# Designing an antibody Fv against H-NS

The target is the DNA-binding protein H-NS from Escherichia coli O6:H1.

Target sequence: SEALKILNNIRTLRAQARECTLETLEEMLEKLEVVVNERREEESAAAAEVEERTRKLQQYREMLIADGIDPNELLNSLAAVKSGTKAKRAQRPAKYSYVDENGETKTWTGQGRTPAVIKKAMDEQGKSLDDFLIKQ

Starting Fv, numbered sequentially along each chain: VH: EVQLVQSGAEVKKPGSSVKVSCKASGYTKSVLYVHWVRQAPGQGLEWIGEIVTLDDKTKYNQKFKDRATLTVDKSTSTAYMELSSLRSEDTAVYYCARGKILDGIMVLDVWGQGTLVTVSS VL: DIQMTQSPSSVSASVGDRVTITCKASQSIKDELAWYQQKPGKSPKLLIYKTNNRASGVPSRFSDSGSGTDFTLTISSLQPEDFATYFCQQAYGGPATFGGGTKVEIK

Predicted starting complex, target first:
């Protein structure tokens, strides 16, 4: 905000603060200190929550090892359960949209082989990839 | 330059309540946070809670949340801690302390003299 | 809540000895720790906060070190007036918590 920008600029702050009594400046400082401390505590609580989750994951890993279970075998077993679907590292968001030969709307990330419908439109109708971009 | 003076010792029976006062003198504008800490005989320090004098916002140790009440009377510069449903294990010296933020952390830099509360069965 | 474990519970030492007191947090508290001194029959007194920031009037023989979870308070040359119980307090998050205290006894 513009008020916060003034507070964050020492030259502007000095100039505008000349219109305030010392008492008013002290009160403003006290209120700011309270707000900053509240934010500090909020950020510390969020960090503590992340650390606790990390500790629990490590605890479970140690329990698996103690039971003679390799955590990597567990991960591979979960991956094998999903073997009926294409394994993906991370699915990229769709970048392009087109209508296939059956009239259905499909999407494409821009990675890999160009869909035949898009390629045909580019080869035969003079279109470009920009013609298929998904609007944000 | 800031002094905190607490009320005198109290003897209470189980099930009753106690209200300890903590009067600030000197530069009382610097007293923005008042903390309460207790110490059972021969034991360590146990934090009870804090109150922000600007807006009376309170935080409590979960152990005391249902029994402790922190208040401030700004006209007399006096903070209060009330502890209800007293038990014998509540026998302790109760301290008030000014909380101050130094280098970004809350510390307790001025302490009252302590108030002995004895809960006898 | 962040738990503070302090050791030893007591130590006996001679004037001039170096005394170390340790304090361990149940999770990282960065450098956000304070130390207090409490003499018999008196209220606690702030000694040091946030790694070697000594409170007014605290002698230079008091120092501390550490960050994360492991902290130490050191008295480099113990004096008779240092007979007291010492407490750490985490100031990082949640309700303030104190260590159990270390009683320093002069032989």
């Amino acid at each position: 905000s513009e008020a916060l920008k003034i507070l964050n600029n020492i030259r502007t702050l000095r100039a505008q603060a000349r219109e305030c009594t010392l008492e008013t400046l002290e009160e403003m400082l006290e209120k700011l200190e309270v707000v900053v401390n509240e934010r500090r505590e909020e950020e510390s609580a969020a960090a503590a929550e992340v650390e606790e989750r990390t500790r629990k994951l490590q605890q479970y890993r140690e329990m698996l090892i103690a039971d003679g279970i390799d955590p990597n075998e567990l991960l591979n077993s979960l991956a094998a359960v999903k073997s009926g679907t294409k394994a993906k590292r991370a699915q990229r968001p769709a970048k392009y949209s087109y209508v296939d030969e059956n009239g259905e709307t499909k999407t494409w990330t821009g990675q890999g082989r160009t869909p035949a419908v898009i390629k045909k439109a580019m080869d035969e109708q003079g279109k470009s990839l920009d013609d298929f971009l998904i609007k944000q | 330059e800031v002094q905190l003076v607490q009320s005198g010792a109290e003897v209470k029976k189980p099930g009753s309540s106690v209200k300890v006062s903590c009067k600030a003198s000197g530069y009382t504008k610097s007293v923005l946070y008042v903390h309460w800490v207790r110490q059972a005989p021969g034991q360590g320090l146990e934090w009870i809670g804090e109150i922000v004098t600007l807006d009376d916002k309170t935080k409590y140790n979960q152990k005391f949340k249902d029994r402790a009440t922190l208040t401030v009377d700004k006209s007399t510069s006096t903070a209060y801690m009330e502890l209800s449903s007293l038990r014998s294990e509540d026998t302790a010296v109760y301290y008030c302390a000014r909380g101050k933020i130094l280098d970004g952390i809350m510390v307790l830099d001025v302490w009252g003299q302590g108030t002995l509360v004895t809960v006898s069965s | 809540d962040i738990q503070m474990t302090q050791s030893p519970s007591s130590v006996s030492a001679s004037v001039g000895d170096r005394v170390t007191i340790t304090c361990k947090a149940s999770q990282s508290i960065k450098d956000e720790l304070a130390w207090y001194q409490q003499k018999p029959g008196k209220s606690p007194k702030l000694l040091i906060y946030k790694t070697n920031n000594r409170a007014s009037g605290v002698p230079s023989r008091f120092s501390d070190s550490g960050s994360g979870t492991d902290f130490t308070l050191t008295i480099s040359s113990l004096q008779p007036e240092d007979f007291a119980t010492y407490f750490c307090q985490q100031a990082y998050g949640g309700p303030a918590t104190f260590g159990g205290g270390t009683k320093v006894e002069i032989k």

Every structure and binding outcome here comes from computation, not from experiment.

## The heavy-chain and light-chain loops

Round 1. The starting design, our first parent, has no reliable pose on the target, so its contacts are unknown. Are heavy-chain K59Y (CDR-H2) and light-chain Q27M (CDR-L1) tolerated together without loss of predicted affinity?

Result: No, predicted affinity is lost. The variant cannot be placed reliably either, so no contact explains the loss, and the parent stays.

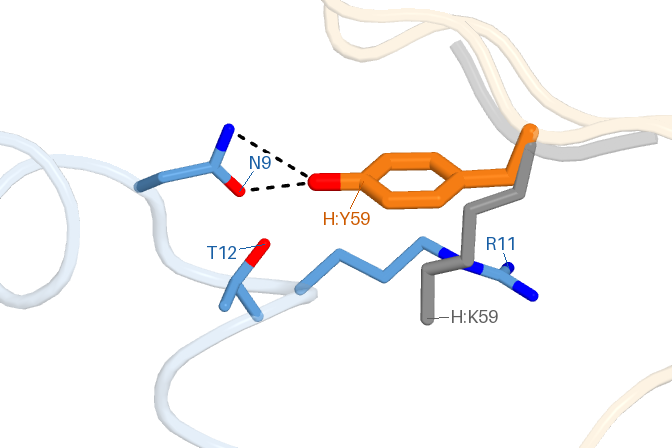
Heavy-chain K59Y near target N9, R11 and T12, with the parent laid onto the new pose, the old side chain gray, the new one orange and target residues blue. The close-ups each come from a single predicted structure, whose polar contacts are dashed; the description keeps to bonds found in a majority of the models.

Round 2. Would trimming two side chains, with heavy-chain I101S (CDR-H3) and light-chain K30G (CDR-L1), help or hurt the modelled interaction?

Result: Hurt. The pose remains uncertain, and the pair is dropped.

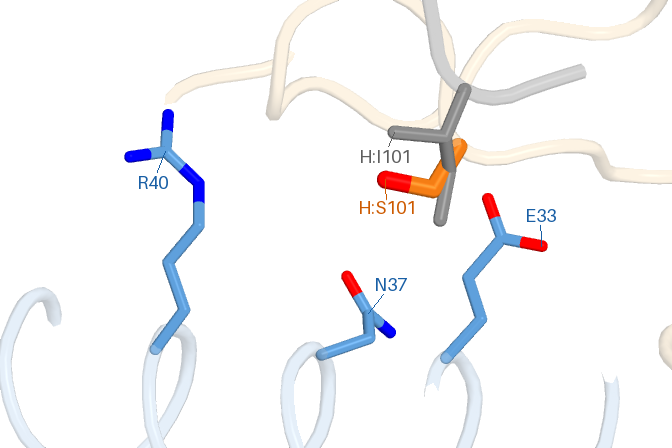
Heavy-chain I101S with target E33, N37 and R40.

Round 3. True or false: with heavy-chain I101P, which constrains the CDR-H3 backbone, the Fv is no longer predicted to bind as well as the parent.

Result: False; it is predicted to bind about as well. Proline brings no dependable pose and is not kept.

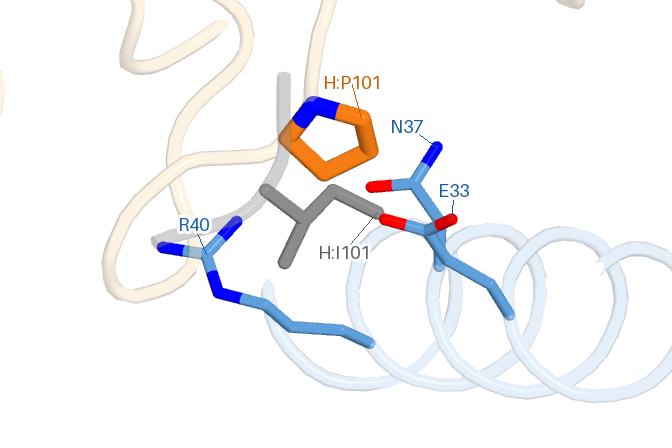
Heavy-chain I101P with target E33, N37 and R40.

Round 4. Light-chain S28N exchanges a hydroxyl for an amide in CDR-L1. What is the effect on computed affinity?

Result: None is discernible. The placement is still unresolved, and the serine stays.

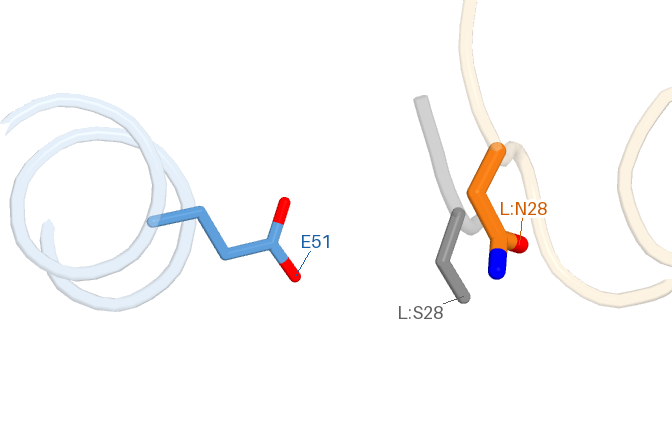
Light-chain S28N with target E51.

Round 5. Heavy-chain I101G/G104S moves a flexible glycine to an earlier position in CDR-H3. Is it tolerated without loss of predicted affinity?

Result: No, predicted affinity falls and the pair is discarded. Without a trustworthy pose, the cause is unknown.

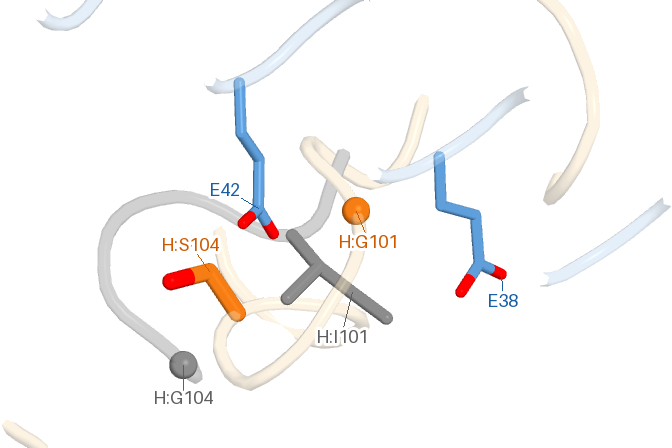
Heavy-chain I101G/G104S near target E38 and E42, with the parent laid onto the new pose.

Round 6. Heavy-chain K59Y/I101R removes a positive charge from CDR-H2 and adds one to CDR-H3. Would it help or hurt the modelled interaction?

Result: Hurt, with the pose still unsettled, so the parent stands. Both pairs containing heavy-chain K59Y fare worse, but neither isolates it.

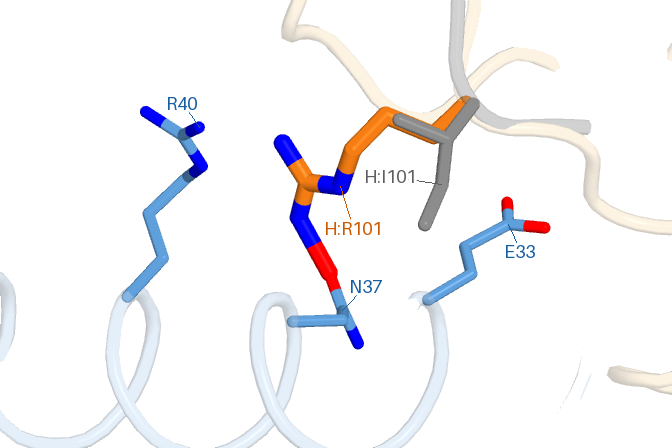
Heavy-chain I101R with target E33, N37 and R40.

## CDR-H1, CDR-H3 and CDR-L1

Round 7. True or false: with heavy-chain L32N, which makes a hydrophobic CDR-H1 position polar, predicted binding falls below the parent's.

Result: False; predicted binding is about the same. No clear pose emerges, and the leucine stays.

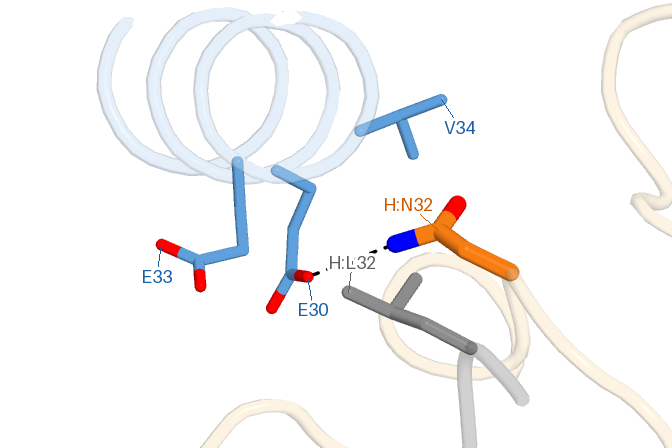
Heavy-chain L32N with target E30, E33 and V34.

Round 8. Heavy-chain Y33K/G104Y takes an aromatic ring out of CDR-H1 and puts one into CDR-H3. How does computed affinity respond?

Result: It decreases, and the pair is dropped. Neither design is placed well enough to show why.

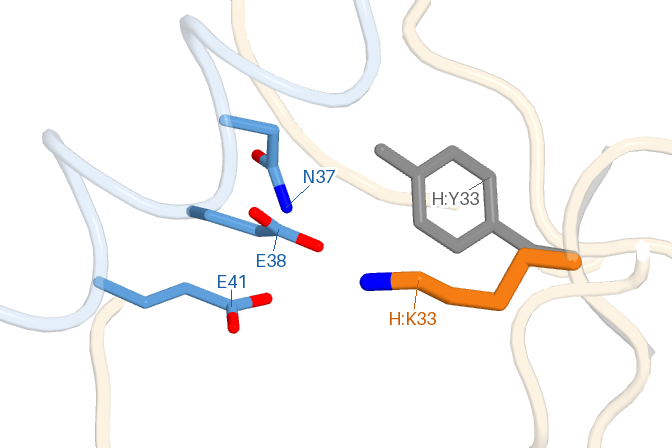
Heavy-chain Y33K near target N37, E38 and E41, with the parent laid onto the new pose.

Round 9. Is heavy-chain K29N, which removes a positive charge from CDR-H1, tolerated without loss of predicted affinity?

Result: Yes, with predicted affinity essentially unchanged. The pose remains in doubt, and the change is not adopted.

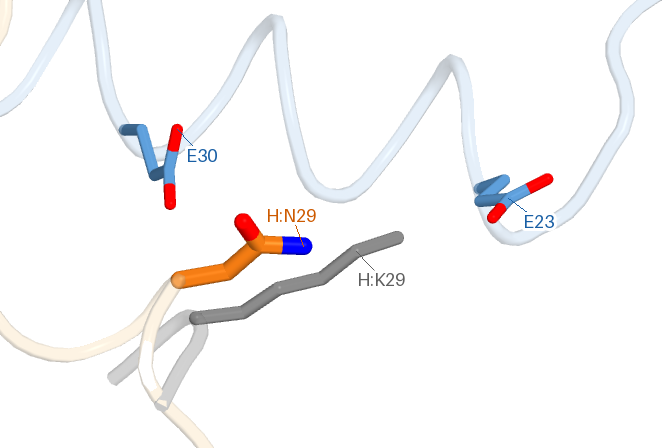
Heavy-chain K29N with target E23 and E30.

Round 10. Heavy-chain I101S (CDR-H3) now comes with light-chain E32W (CDR-L1); neither old residue has assignable contacts. Would the pair help or hurt the modelled interaction?

Result: Help, by a large margin, and this becomes the parent. The Fv now takes a defined pose on a helical stretch of the target. Light-chain W32 rests against target R40 and S44, while heavy-chain S101 only grazes target E33, N37 and R40.

Tryptophan offers a broad surface to the long arginine side chain, and losing a glutamate plausibly eases repulsion from this acid-rich helix. The small serine may make room, though it brought no gain with a different partner in round 2. Neither change is tested alone, so the credit belongs to the pair.

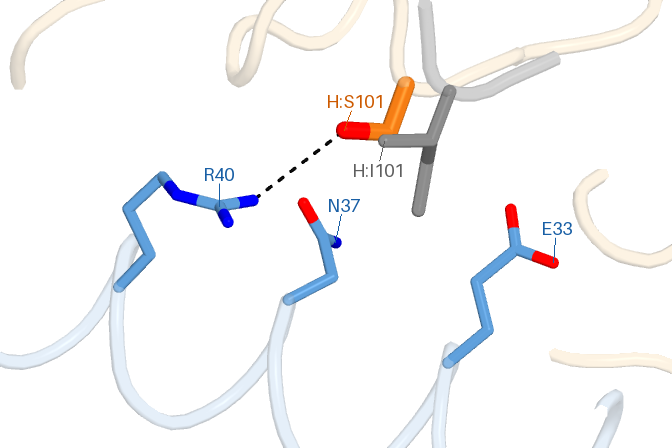
Heavy-chain I101S with target E33, N37 and R40.

## Along the target helix

Round 11. Heavy-chain E50 (CDR-H2) sits close to the like-charged target E41, and heavy-chain M106 (CDR-H3) brushes target N37 and E41. True or false: with heavy-chain E50R/M106S, the Fv is no longer predicted to bind as well as the parent.

Result: True, predicted binding weakens and the parent stays. Heavy-chain R50 does form a salt bridge with target E41, which heavy-chain S106 just reaches. However, heavy-chain Y33 loses its hydrogen bond to target N37, and heavy-chain V52 and L54 lose their packing against target V34 and K31, respectively. The bulkier arginine or the missing methionine may shift the heavy chain, costing more than the salt bridge repays.

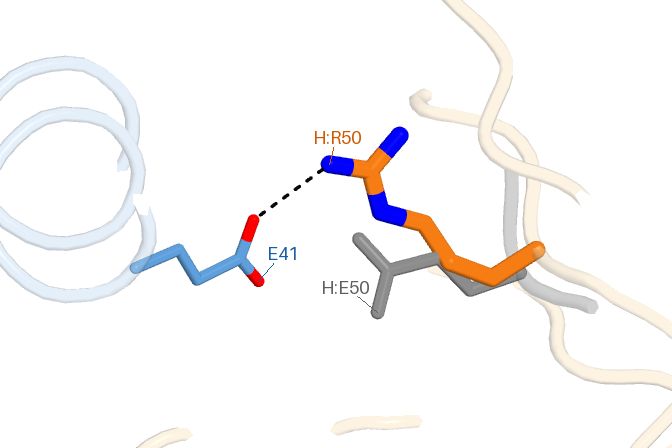
Heavy-chain E50R with target E41.

Round 12. Heavy-chain L32 (CDR-H1) lies against target E30. Light-chain Y92 (CDR-L3) covers target S44 and A48 and makes a backbone hydrogen bond to that serine. What do heavy-chain L32K and light-chain Y92S together do to computed affinity?

Result: It decreases sharply, and the pair is rejected. The Fv no longer has a dependable pose. Serine probably cannot cover small helix residues as a ring does, and lysine may pack less well than leucine despite the nearby acid. Either change, or both, could be responsible.

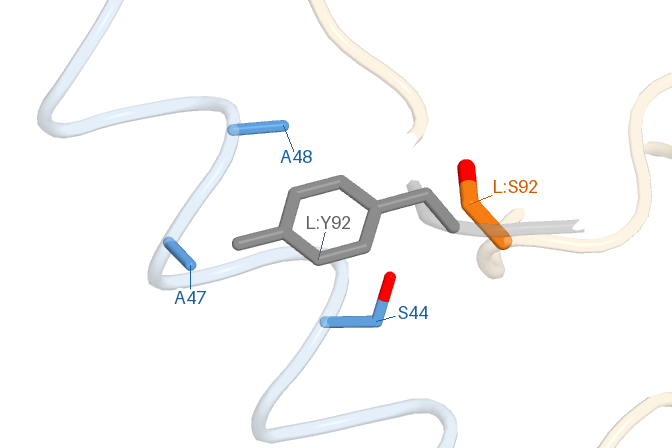
Light-chain Y92S with target S44, A47 and A48.

## The heavy-chain side of the interface

Round 13. Heavy-chain V31 (CDR-H1) makes no consistent target contact. Is heavy-chain V31I tolerated without loss of predicted affinity?

Result: Yes, predicted affinity is about the same, and the parent is retained. The isoleucine does not engage the target either, which may be why it matters little. Neighbouring heavy-chain L32 gains packing against target V34, without evident benefit.

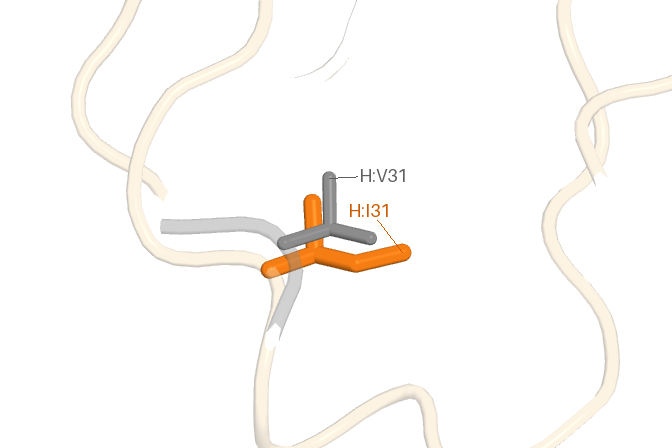
Heavy-chain V31I, with no target residue close enough to draw.

Round 14. Heavy-chain Y33 (CDR-H1) hydrogen-bonds to target N37, and heavy-chain S101 (CDR-H3) skims target E33, N37 and R40. Would heavy-chain Y33L/S101H help or hurt the modelled interaction?

Result: Hurt, so the pair is dropped. Heavy-chain H101 presses against target N37 and hydrogen-bonds to target E41, but heavy-chain L33, lacking a hydroxyl, holds no lasting contact. Heavy-chain L32, V52 and L54 also lose their packing against target E30, V34 and K31, respectively. As in round 11, a local gain seems outweighed by losses across CDR-H1 and CDR-H2, though the two changes cannot be separated.

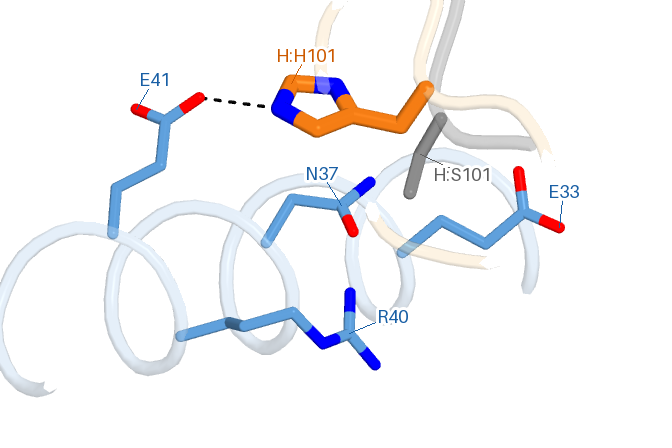
Heavy-chain S101H with target E33, N37, R40 and E41.

Round 15. Heavy-chain L102 (CDR-H3) has no persistent contact with the target. True or false: with heavy-chain L102S, the Fv is expected to bind less well than the parent.

Result: True, it is expected to bind less well, and the leucine stays. The serine makes no regular contact either. Elsewhere, heavy-chain Y33 gains packing against target N37, while light-chain S28 loses its backbone hydrogen bond to target E51. The leucine may help position the loops, but direct contacts do not explain the result.

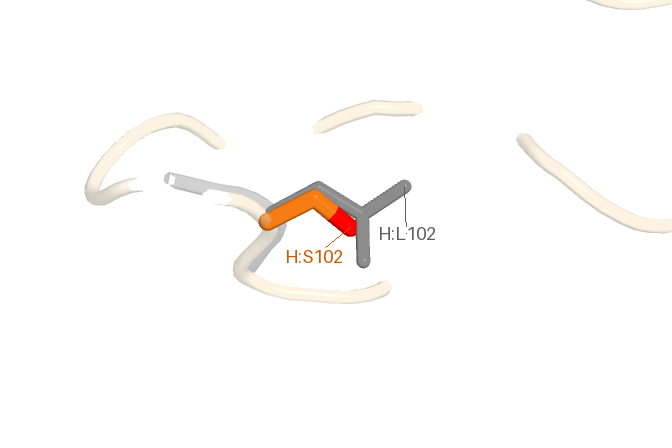
Heavy-chain L102S, with no target residue close enough to draw.

## Around CDR-L3

Round 16. Light-chain A91 (CDR-L3) does not consistently reach the target. What is the effect of light-chain A91K on computed affinity?

Result: It increases, and this becomes the parent. Light-chain K91 forms a salt bridge with target E41, probably because lysine supplies both the reach and the charge that alanine lacks. Made alone, the change earns the credit. Unlike rounds 11 and 14, this one engages target E41 without giving up contacts elsewhere.

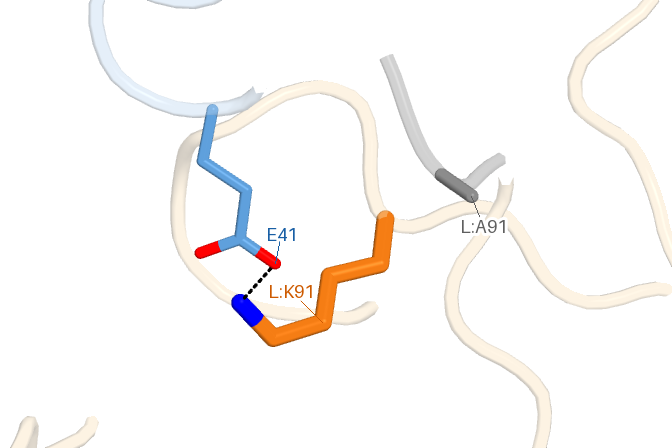
Light-chain A91K with target E41.

Round 17. Neither heavy-chain V31 (CDR-H1) nor light-chain P95 (CDR-L3) stays in contact with the target. Are heavy-chain V31I and light-chain P95I tolerated together without loss of predicted affinity?

Result: Yes, predicted affinity even improves slightly, and both are kept. Neither isoleucine makes a stable target contact, and heavy-chain Y33 loses packing against target V34, so the contacts do not explain the gain. Heavy-chain V31I was neutral on an earlier parent, which hints that replacing the proline lets CDR-L3 adjust, but that change is not tested alone.

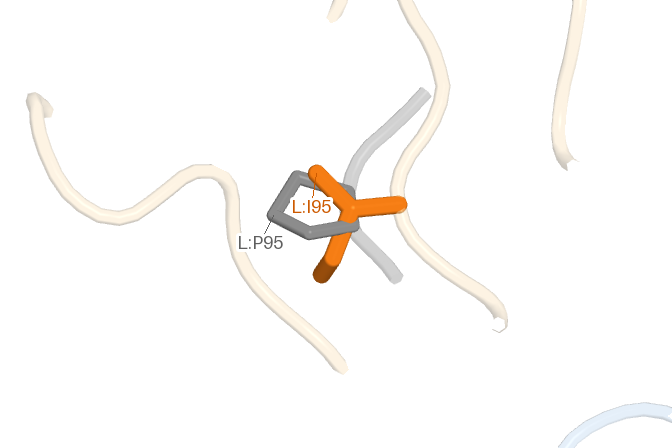
Light-chain P95I, with no target residue close enough to draw.

## The whole interface

The best design comes from round 17 and carries heavy-chain V31I/I101S and light-chain E32W/A91K/P95I. It is predicted to bind far better than the start, with moderate confidence in the modelled interface.

Final sequence: VH: EVQLVQSGAEVKKPGSSVKVSCKASGYTKSILYVHWVRQAPGQGLEWIGEIVTLDDKTKYNQKFKDRATLTVDKSTSTAYMELSSLRSEDTAVYYCARGKSLDGIMVLDVWGQGTLVTVSS VL: DIQMTQSPSSVSASVGDRVTITCKASQSIKDWLAWYQQKPGKSPKLLIYKTNNRASGVPSRFSDSGSGTDFTLTISSLQPEDFATYFCQQKYGGIATFGGGTKVEIK

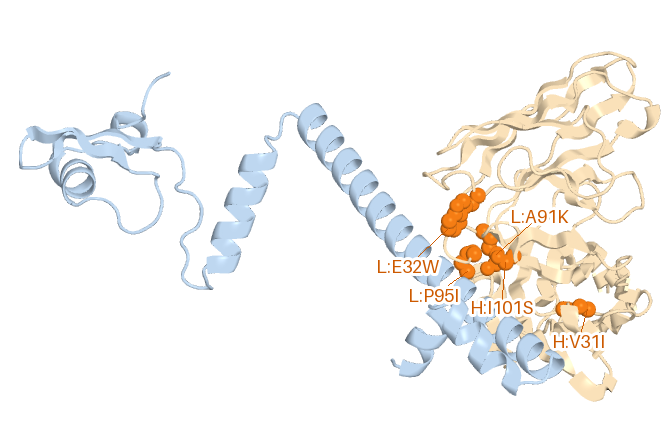
The final complex, with the target pale blue, the binder pale orange and side chains that differ from the start as orange spheres.

On the light chain, the predictions favor aromatic side chains against the helix: light-chain W32 on target R40 and S44, and light-chain Y92 on target S44 and A48. They also favor a long, positive side chain at light-chain 91 to reach target E41. Light-chain Q27 meets target A48 and E51, while the backbones of light-chain S28 and G93 hydrogen-bond to target E51 and S44, respectively.

On the heavy chain, they favor hydrophobic L32, V52 and L54 over the target patch around E30, K31 and V34, with heavy-chain Y33 hydrogen-bonding to target N37. Positive heavy-chain K57 and K59 pair with target E38 and E41. CDR-H3 does best with a small S101 (introduced alongside light-chain W32), a retained L102, and G104, whose backbone hydrogen-bonds to target R40.

Heavy-chain E50 and D55 remain near the like-charged target E41 and E38, but the only attempt to reverse one, paired with heavy-chain M106S, fares worse. The predictions argue against shrinking heavy-chain L102 to serine, against combining heavy-chain L32K with light-chain Y92S, and against gaining a polar contact at the expense of the packing around target V34.